Scientist: The target is a PEP-CTERM/exosortase system-associated acyltransferase from Alteromonadaceae.

Target sequence: MNAMRAFNGAVSSTLNKLPTQLSKVLPKRLSLEQSISDFFFSRYELVIANEESEKQESYKTRHKVYCEEMNFEQTNATALEKDKFDDRAINCYIKHLPTGECAGTIRLVLPTNAGLSLPLEEKCKDAFEDGTLLPSNLAPQSVCEISRLAIPREFRVRQMRSKILPSEKLEKAKKRSTTSFNLEHFPYLSIALYLMATSVCQHLNVEHAYVLMEPKLARRMKAFGIHFEPVGEAIEFNGKRMPYRLSLSVLLEEIAKPLKGFHMKIHNRLQNALQAMDTPQVPTVQYTPQPLRVAHAA

Starting binder: SEEIRREYLDQFDELAEAVLPDYPELRRRMRRRFEQEQRRYDEEDADDDEETDEDKAWARLFNAVLLYRYYDEMKEALLERL

This is the structural model for those sequences.
């Protein structure tokens, strides 16, 4: 008995050491995900806009980007960019903690009893392909439109002197560029905004999110497992745009593993705001969808 | 530092080879696949315009995610063979 136990103990001890030794030299998936989250949340706060002052942060940021930087819309005296769809929208934004500025905003527009149409249906009416997954072919409670992604220029081009202390920025950039794990910059803001929108969609049981977006951004998101399915032809609207559909169930399954952990942290951080969010009155009655009309023959 | 990181990775290779005789081939196959993914991304993201700071930021994020996936899949493959 003693010899057999001693032999089994020695074998068991050796086998336990090998996996532990290998794990010490490998970056753990959990520790990389923790590093991304720790870096992001040390600098940014997530907001679902409920109060009017919070909604105005989104409208100001949209004016800054859409009206002042991009010239997509005309500037105005209030410095707020709004449209008719904001009455049935949920606005999400990211606050930059060091400066108190809004680092980016995104909007979800919902079908409600006040209006069933989505913004892209007005912009892309003749560009849609016939199909069963168009917004008009789906139950209103299962769809939304994601729009008004706006990240101010100083957060897109990484103007490090204006956002953190100059000496600290320089040192961080040098060290991180040599480790191949440099995660300190835009475009985490774009991804985080879409993941906030994903969390809102999960809370509302929205399966289909429609987006009118640049094909270049859609290709970039695809590299991270975020797949935008084209649902129509490209149009000229504030540059080249294309209508896409995002399936929430597919996104949650296919998102790249390091971003899956980041999304879980975003979702958990939003729980109190999601529970306190006024749920828009989404139609629960049957909606009889109608096919989009093909362009009228001249 | 880069020198410390390089020495650390060399120690990992020695440990993995001691445990798994086919590790060099596994590493070569995994590196080739991930290098193809990186090249494919660079080709699809390229255009005639000069590369911007924004383009570089997207490429850096992709490379970071790609490197994470490489080590995660390598770890899973090693554990599967134990």
């Amino acid at each position: 008995m003693n010899a057999m136990r001693a032999f089994n103990g020695a074998v068991s001890s050796t086998l336990n050491k090998l996996p532990t030794q290998l794990s010490k030299v490998l970056p753990k998936r959990l520790s990389l995900e923790q590093s991304i989250s720790d870096f992001f949340f040390s600098r940014y706060e997530l907001v679902i806009a409920n109060e009017e002052s919070e909604k105005q942060e989104s409208y100001k940021t949209r004016h800054k980007v859409y009206c002042e930087e991009m010239n997509f819309e005309q500037t105005n005296a209030t410095a707020l960019e709004k449209d008719k769809f904001d009455d049935r929208a949920i606005n999400c934004y990211i606050k930059h903690l060091p400066t108190g500025e809004c680092a980016g905003t995104i909007r979800l527009v919902l079908p409600t009893n006040a209006g069933l149409s989505l913004p892209l249906e007005e912009k892309c009416k003749d560009a849609f392909e016939d199909g069963t997954l168009l917004p008009s072919n789906l139950a209103p409670q299962s769809v939304c439109e994601i729009s008004r992604l706006a990240i101010p220029r100083e957060f897109r081009v990484r103007q490090m002197r204006s956002k953190i202390l100059p000496s600290e920025k320089l040192e961080k950039a040098k060290k991180r560029s040599t480790t191949s794990f440099n995660l300190e910059h835009f475009p985490y803001l774009s991804i985080a905004l879409y993941l906030m929108a994903t969390s809102v969609c999960q809370h509302l049981n929205v399966e289909h999110a429609y987006v009118l977006m640049e094909p270049k951004l859609a290709r970039r998101m695809k590299a991270f497992g975020i797949h935008f399915e084209p649902v129509g032809e490209a149009i000229e609207f504030n540059g080249k745009r294309m209508p896409y559909r995002l399936s929430l169930s597919v996104l949650l399954e296919e998102i790249a593993k390091p971003l899956k952990g980041f999304h879980m942290k975003i979702h958990n951080r939003l729980q109190n705001a999601l529970q306190a969010m006024d749920t828009p009155q989404v139609p629960t009655v049957q909606y009889t969808p109608q096919p989009l009309r093909v362009a009228h023959a001249a | 530092s880069e020198e410390i990181r390089r020495e650390y990775l060399d120690q990992f290779d020695e440990l993995a080879e001691a445990v798994l005789p086919d590790y060099p081939e596994l590493r070569r196959r995994m590196r080739r696949r991930f290098e193809q993914e990186q090249r494919r991304y660079d080709e699809e993201d390229a255009d005639d315009d000069e590369e911007t700071d924004e383009d570089k930021a997207w490429a850096r994020l992709f490379n970071a995610v790609l490197l994470y996936r490489y080590y995660d899949e390598m770890k899973e493959a090693l554990l599967e063979r134990l």

All structures and binding effects discussed here are predicted rather than measured.

What do V19M, D47E and E54Q do as a first step?

Colleague: Predicted affinity hardly changes, so the start remains the running best. Binder residue 47 trades a salt bridge with target Lys216 for one with Arg219. Met19 makes fuller contact with target Leu18, and residue 54 stays against target Phe186.

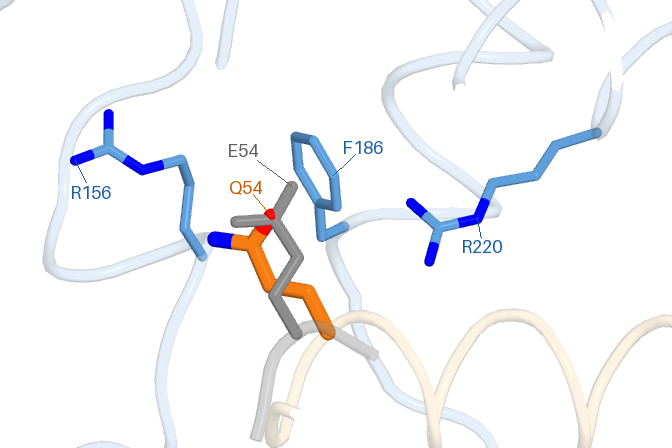
E54Q near target Arg156, Phe186 and Arg220, with the old side chain gray, the new orange and the target blue. Each close-up shows one of several predicted models, with close polar atoms joined by dashes; some don't hold up in repeat predictions, and the text doesn't count them.

Scientist: What about Y68E, in helix 3?

Colleague: The modelled interface improves, and Glu68 is kept. The tyrosine lies along target Arg29, Leu32, Glu33 and Pro258. Glutamate forms a salt bridge with Arg29 and a hydrogen bond to the Leu32 backbone, which probably suit this spot better than a ring.

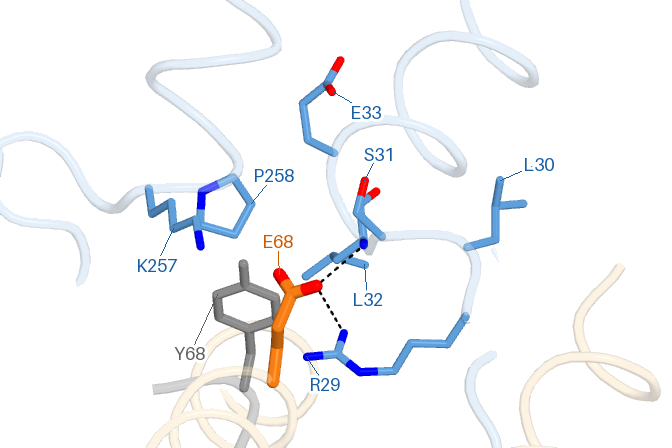
Y68E beside target Arg29, Leu32 and Glu33.

Scientist: And Y41E with V65Y?

Colleague: That scores far below the running best. Binder residue 41 loses its contact with target Ala223, while residue 65 exchanges target Leu32 for Ala256. Salt bridges to target Lys216 and Lys257 also break as the binder shifts. Either mutation could be responsible.

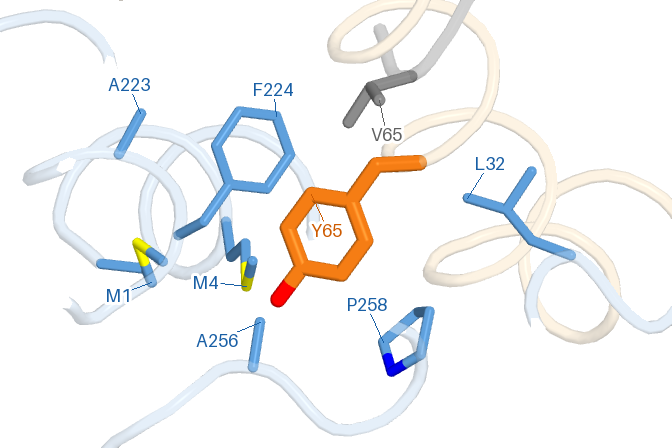
V65Y among target Leu32, Phe224, Ala256 and Pro258.

Scientist: How do D45M, K56L and F62Y fare?

Colleague: Predicted affinity increases, and all three carry forward. Met45 replaces a salt bridge to target Arg220 with packing along Arg219 and Arg220, while binder Glu54 takes up the charge pairing. Leu56 adds target Arg161 to its Gln159 contact, and residue 62 keeps its partners. The extra packing may help, but no mutation is isolated.

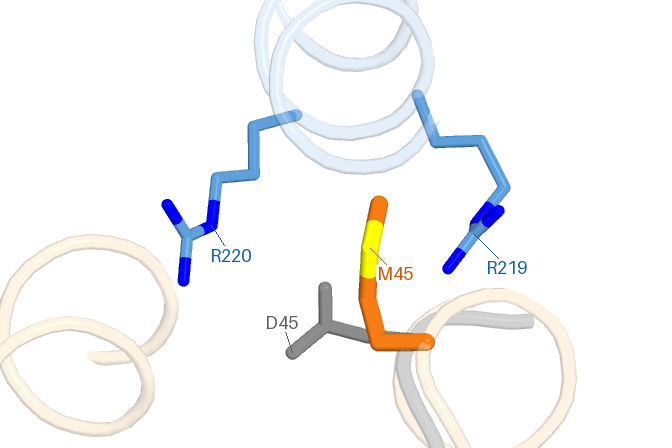
D45M by target Arg219 and Arg220, with the old binder overlaid on the new pose.

Scientist: What happens with Q38E, E44M and L61K?

Colleague: The modelled interface deteriorates severely, leaving no reliable pose. Beforehand, binder Gln38 has no stable partner, Glu44 makes a backbone hydrogen bond with target Arg219, and Leu61 sits against target Phe186, Pro187 and Phe224. Placing a charge in that hydrophobic patch is a plausible cause.

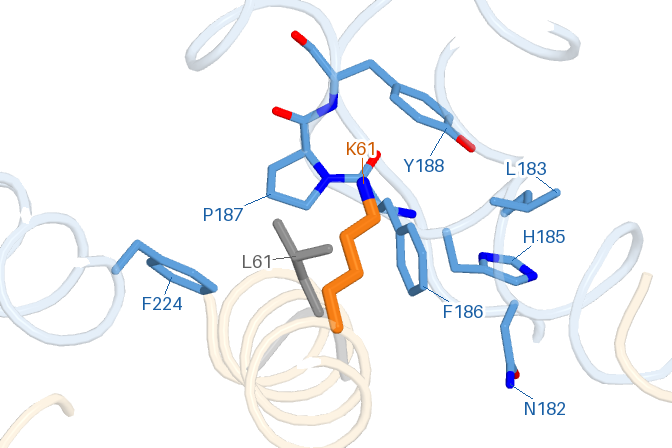
L61K overlaid on the earlier pose, near target Phe186, Pro187 and Phe224.

Scientist: And D47P, in the binder's loop?

Colleague: It is predicted to be harmless, but isn't kept. Proline gives up the salt bridge to target Lys216, suggesting that this pairing is dispensable.

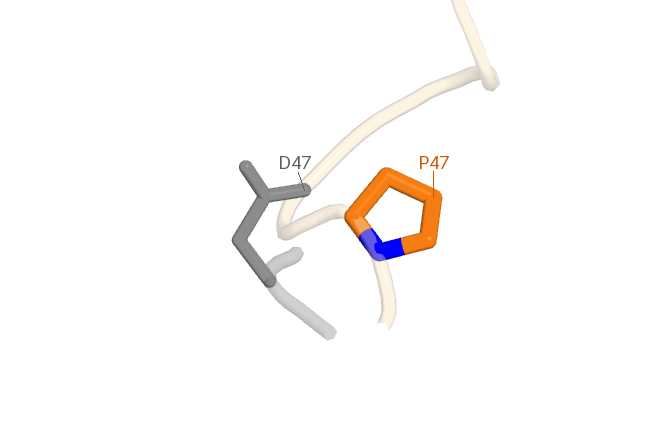
D47P in overlay, with no target residue near enough to draw.

Scientist: What does R31E do in helix 2?

Colleague: It scores level with the running best, which stands. Neither side chain makes lasting contact with the target.

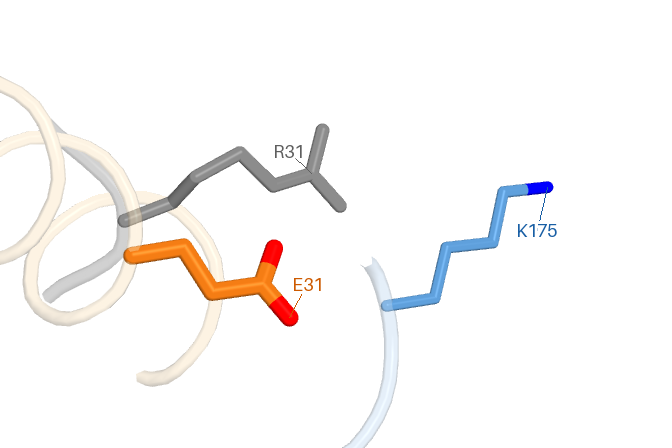
R31E in overlay, with target Lys175.

Scientist: Suppose the step is A57M, W58M and M74W?

Colleague: Predicted affinity decreases. Binder Trp58 spans target Pro187, Ile191, Leu217, Arg220, Met221 and Phe224, whereas methionine loses Ile191, Leu217 and Met221. Met57 gains contacts around target Phe186, and Trp74 reaches target Leu26 and Pro27, but these apparently cannot make up for the missing ring.

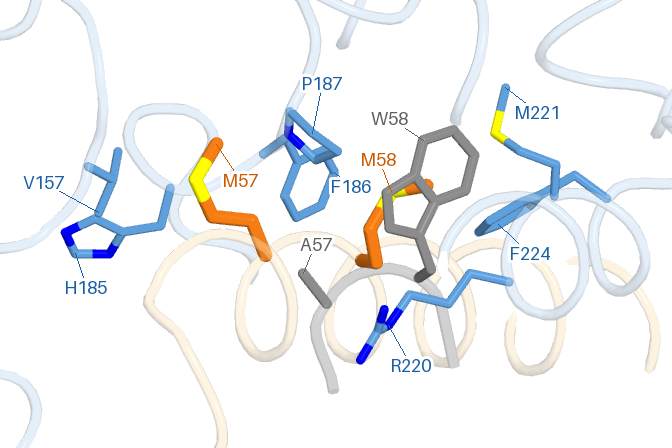
W58M and A57M among target Val157, Pro187, Met221 and Phe224.

Scientist: How about R60S with Y62F?

Colleague: The modelled interface improves greatly, giving a new running best. Ser60 drops the arginine's hydrogen bond to target Gln159 but still touches Phe186. The restored Phe62 stays on target Ala223 and Phe224. In the shifted pose, binder Leu15 and Ala18 meet target Pro27, and Val19 meets target Leu26. Shedding the long arginine, the hydroxyl or both may let the binder settle better.

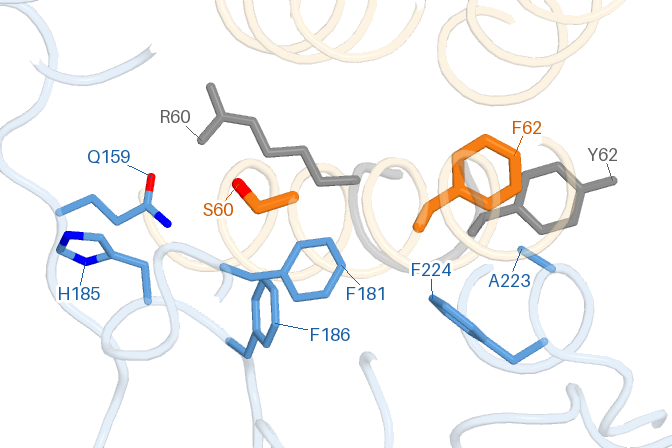
Y62F and R60S with target Gln159, Phe186, Ala223 and Phe224.

Scientist: What comes of R40D, M45Q and D53E?

Colleague: Together they are predicted to be harmful. Binder residue 40 stays off the interface. Gln45 hydrogen-bonds to the backbone of target Arg219 but loses Arg220, and residue 53 leaves target Arg158 for a salt bridge with Arg161. Helix 1 loses its new contacts, which may outweigh the polar gains.

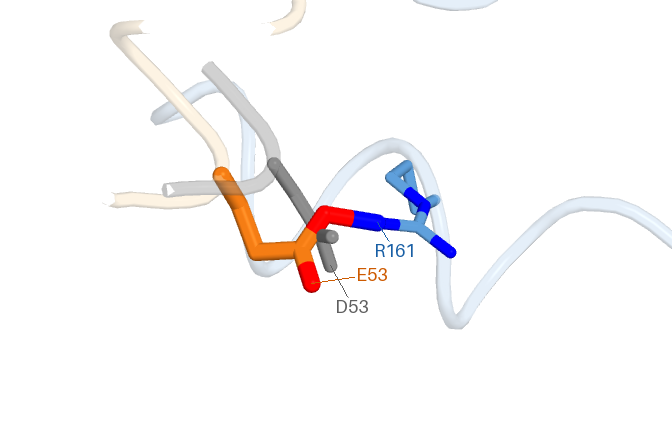
D53E in overlay, beside target Arg161.

Scientist: And L61E alone?

Colleague: Predicted affinity decreases sharply. Glutamate still lies against target Pro187 and Phe224 and hydrogen-bonds to Tyr188, but loses Phe186. That bond probably cannot repay the cost of stripping water from a charged group in such oily surroundings.

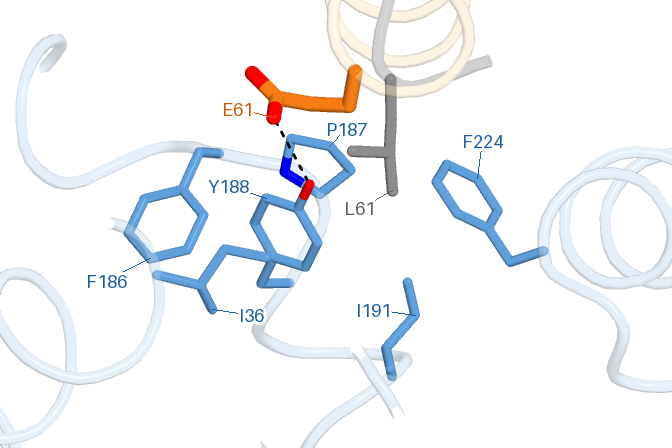
L61E among target Phe186, Pro187, Tyr188 and Phe224.

Scientist: What about S1W, at the binder's N-terminus?

Colleague: It scores far below the running best. Serine has no regular partner, while tryptophan reaches target residues including Leu30, Leu32 and Phe181. The binder moves, and helix 1 rearranges against target Leu26 and Pro27. The new packing may come at the expense of a better overall fit.

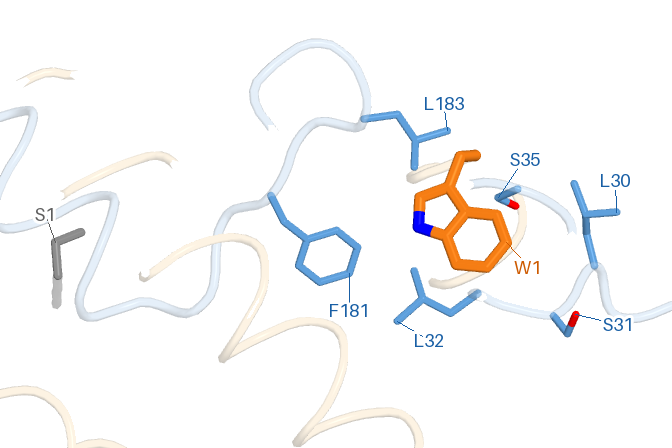
S1W in overlay, near target Leu30, Leu32 and Phe181.

Scientist: How does a step with Y8W, L15Q and M45E turn out?

Colleague: The modelled interface deteriorates badly. Binder residue 8, previously marginal, gains target Asn8, Leu26 and Pro27. Residue 15 moves from target Pro27 and Arg29 to Leu22 and Val25, and Glu45 only grazes the arginines that methionine rests on. Losing two hydrophobic side chains could explain it, though the effects are entangled.

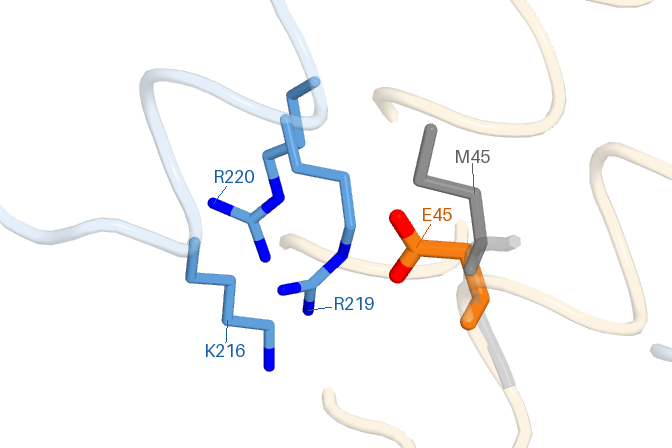
M45E in overlay, with target Lys216, Arg219 and Arg220.

Scientist: And V19I with L78N?

Colleague: Predicted affinity is about the same, so neither is kept. Binder residue 19 leaves target Leu26 and only brushes Leu22, as residue 78 does before and after. Binder Leu15 and Ala18 also lose target Pro27, so those helix 1 contacts alone seem unlikely to explain the earlier swings.

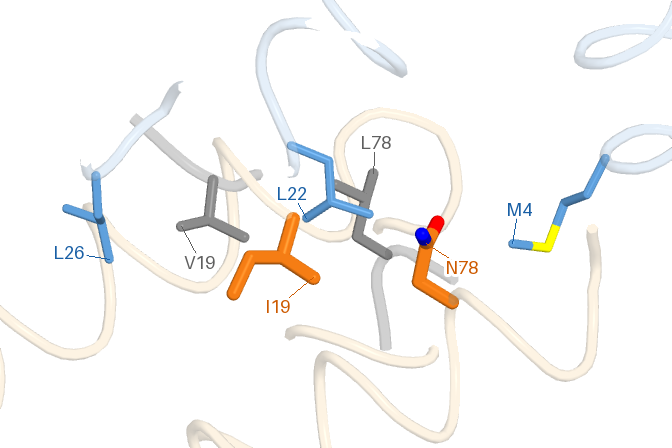
V19I and L78N near target Met4, Leu22 and Leu26.

Scientist: What do L15Y and L56Y do?

Colleague: They are predicted to be harmless, and the running best is unchanged. Binder residue 15 keeps target Pro27 while swapping Arg29 for Leu26. Residue 56 loses only faint contacts with target Gln159 and Arg161.

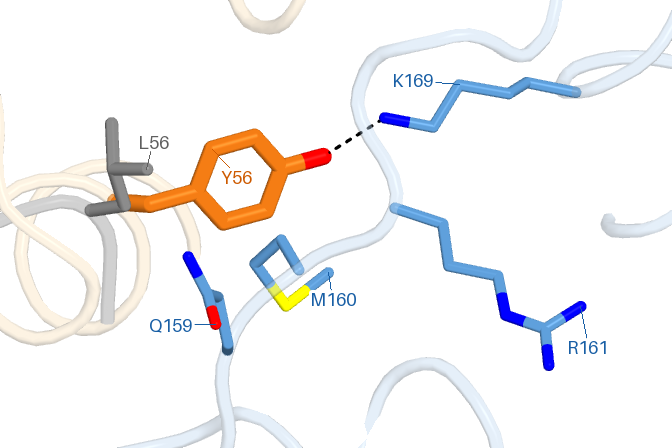
L56Y near target Gln159 and Arg161.

Scientist: How about Q11E, L56E and E68D?

Colleague: Predicted affinity decreases steeply. Binder residue 11 moves from the edge of target Arg29 onto Phe7, and Glu56 finds no partner. The shorter Asp68 keeps the salt bridge with target Arg29 but loses the hydrogen bond to the Leu32 backbone. Reach may matter, although the other mutations could contribute.

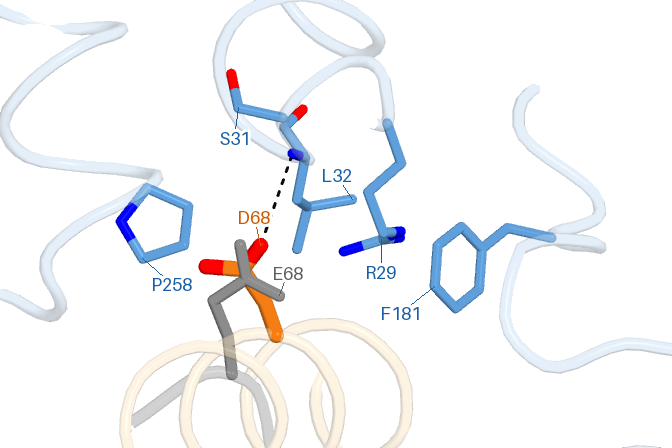
E68D beside target Arg29, Leu32 and Pro258.

Scientist: And Y8V, A18F and L61Y?

Colleague: This step is predicted to be very harmful. Binder residue 8 loses its slight contacts, and residue 18 leaves target Pro27. Tyr61 keeps target Phe186 and Phe224 but exchanges Pro187 for Leu32, Ile36 and Leu259, perhaps because it is too bulky to sit as leucine does.

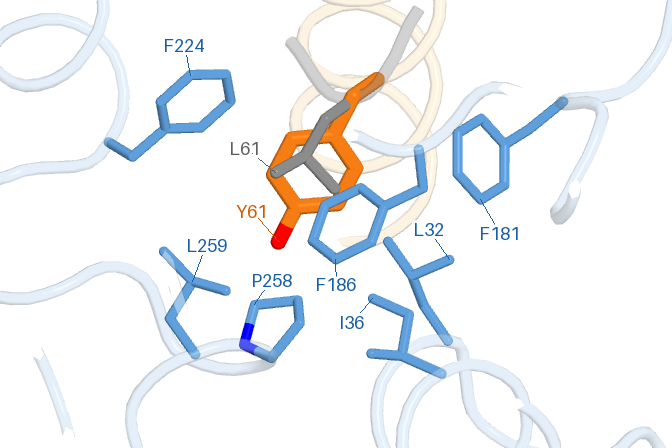
L61Y among target Leu32, Ile36, Phe186 and Phe224.

Scientist: Which design is best overall?

Colleague: The one carrying D45M, K56L, R60S and Y68E, with position 62 back at phenylalanine. It scores far above the start, and its interface is predicted with confidence.

Final binder: SEEIRREYLDQFDELAEAVLPDYPELRRRMRRRFEQEQRRYDEEMADDDEETDEDLAWASLFNAVLLERYYDEMKEALLERL

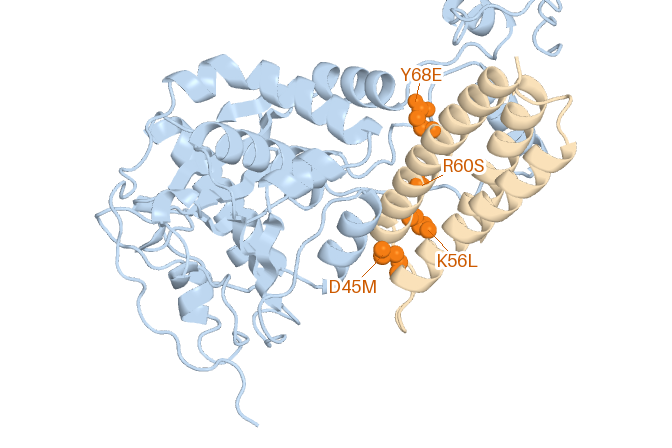
The final complex, with the target pale blue, the binder pale orange and side chains that differ from the start as orange spheres.

Scientist: So what does this target want from a binder?

Colleague: The predictions favor a hydrophobic face on helix 3. Binder Trp58 supplies a broad ring reaching target Ile191, Leu217 and Met221, while Leu61, Phe62 and Val65 gather around target Phe224. From helix 2, Tyr41 covers target Ala223, and Met45 lays a nonpolar chain along target Arg219 and Arg220.

Around that core, they favor acids facing the target's basic residues: binder Glu54 and Asp55 at Arg220, Asp72 at Lys257, and Glu68 at Arg29, where it also reaches the backbone of target Leu32. A small residue at binder position 60 is favored together with Phe62, while positions 19, 31, 47 and 78 look tolerant.

The clearest things to avoid are charge at binder position 61 and tryptophan at position 1. Combined mutations also argue, less firmly, against shrinking Trp58 or Glu68, enlarging Leu61 or Val65, and making Met45 polar. Extra contacts alone do not ensure higher predicted affinity.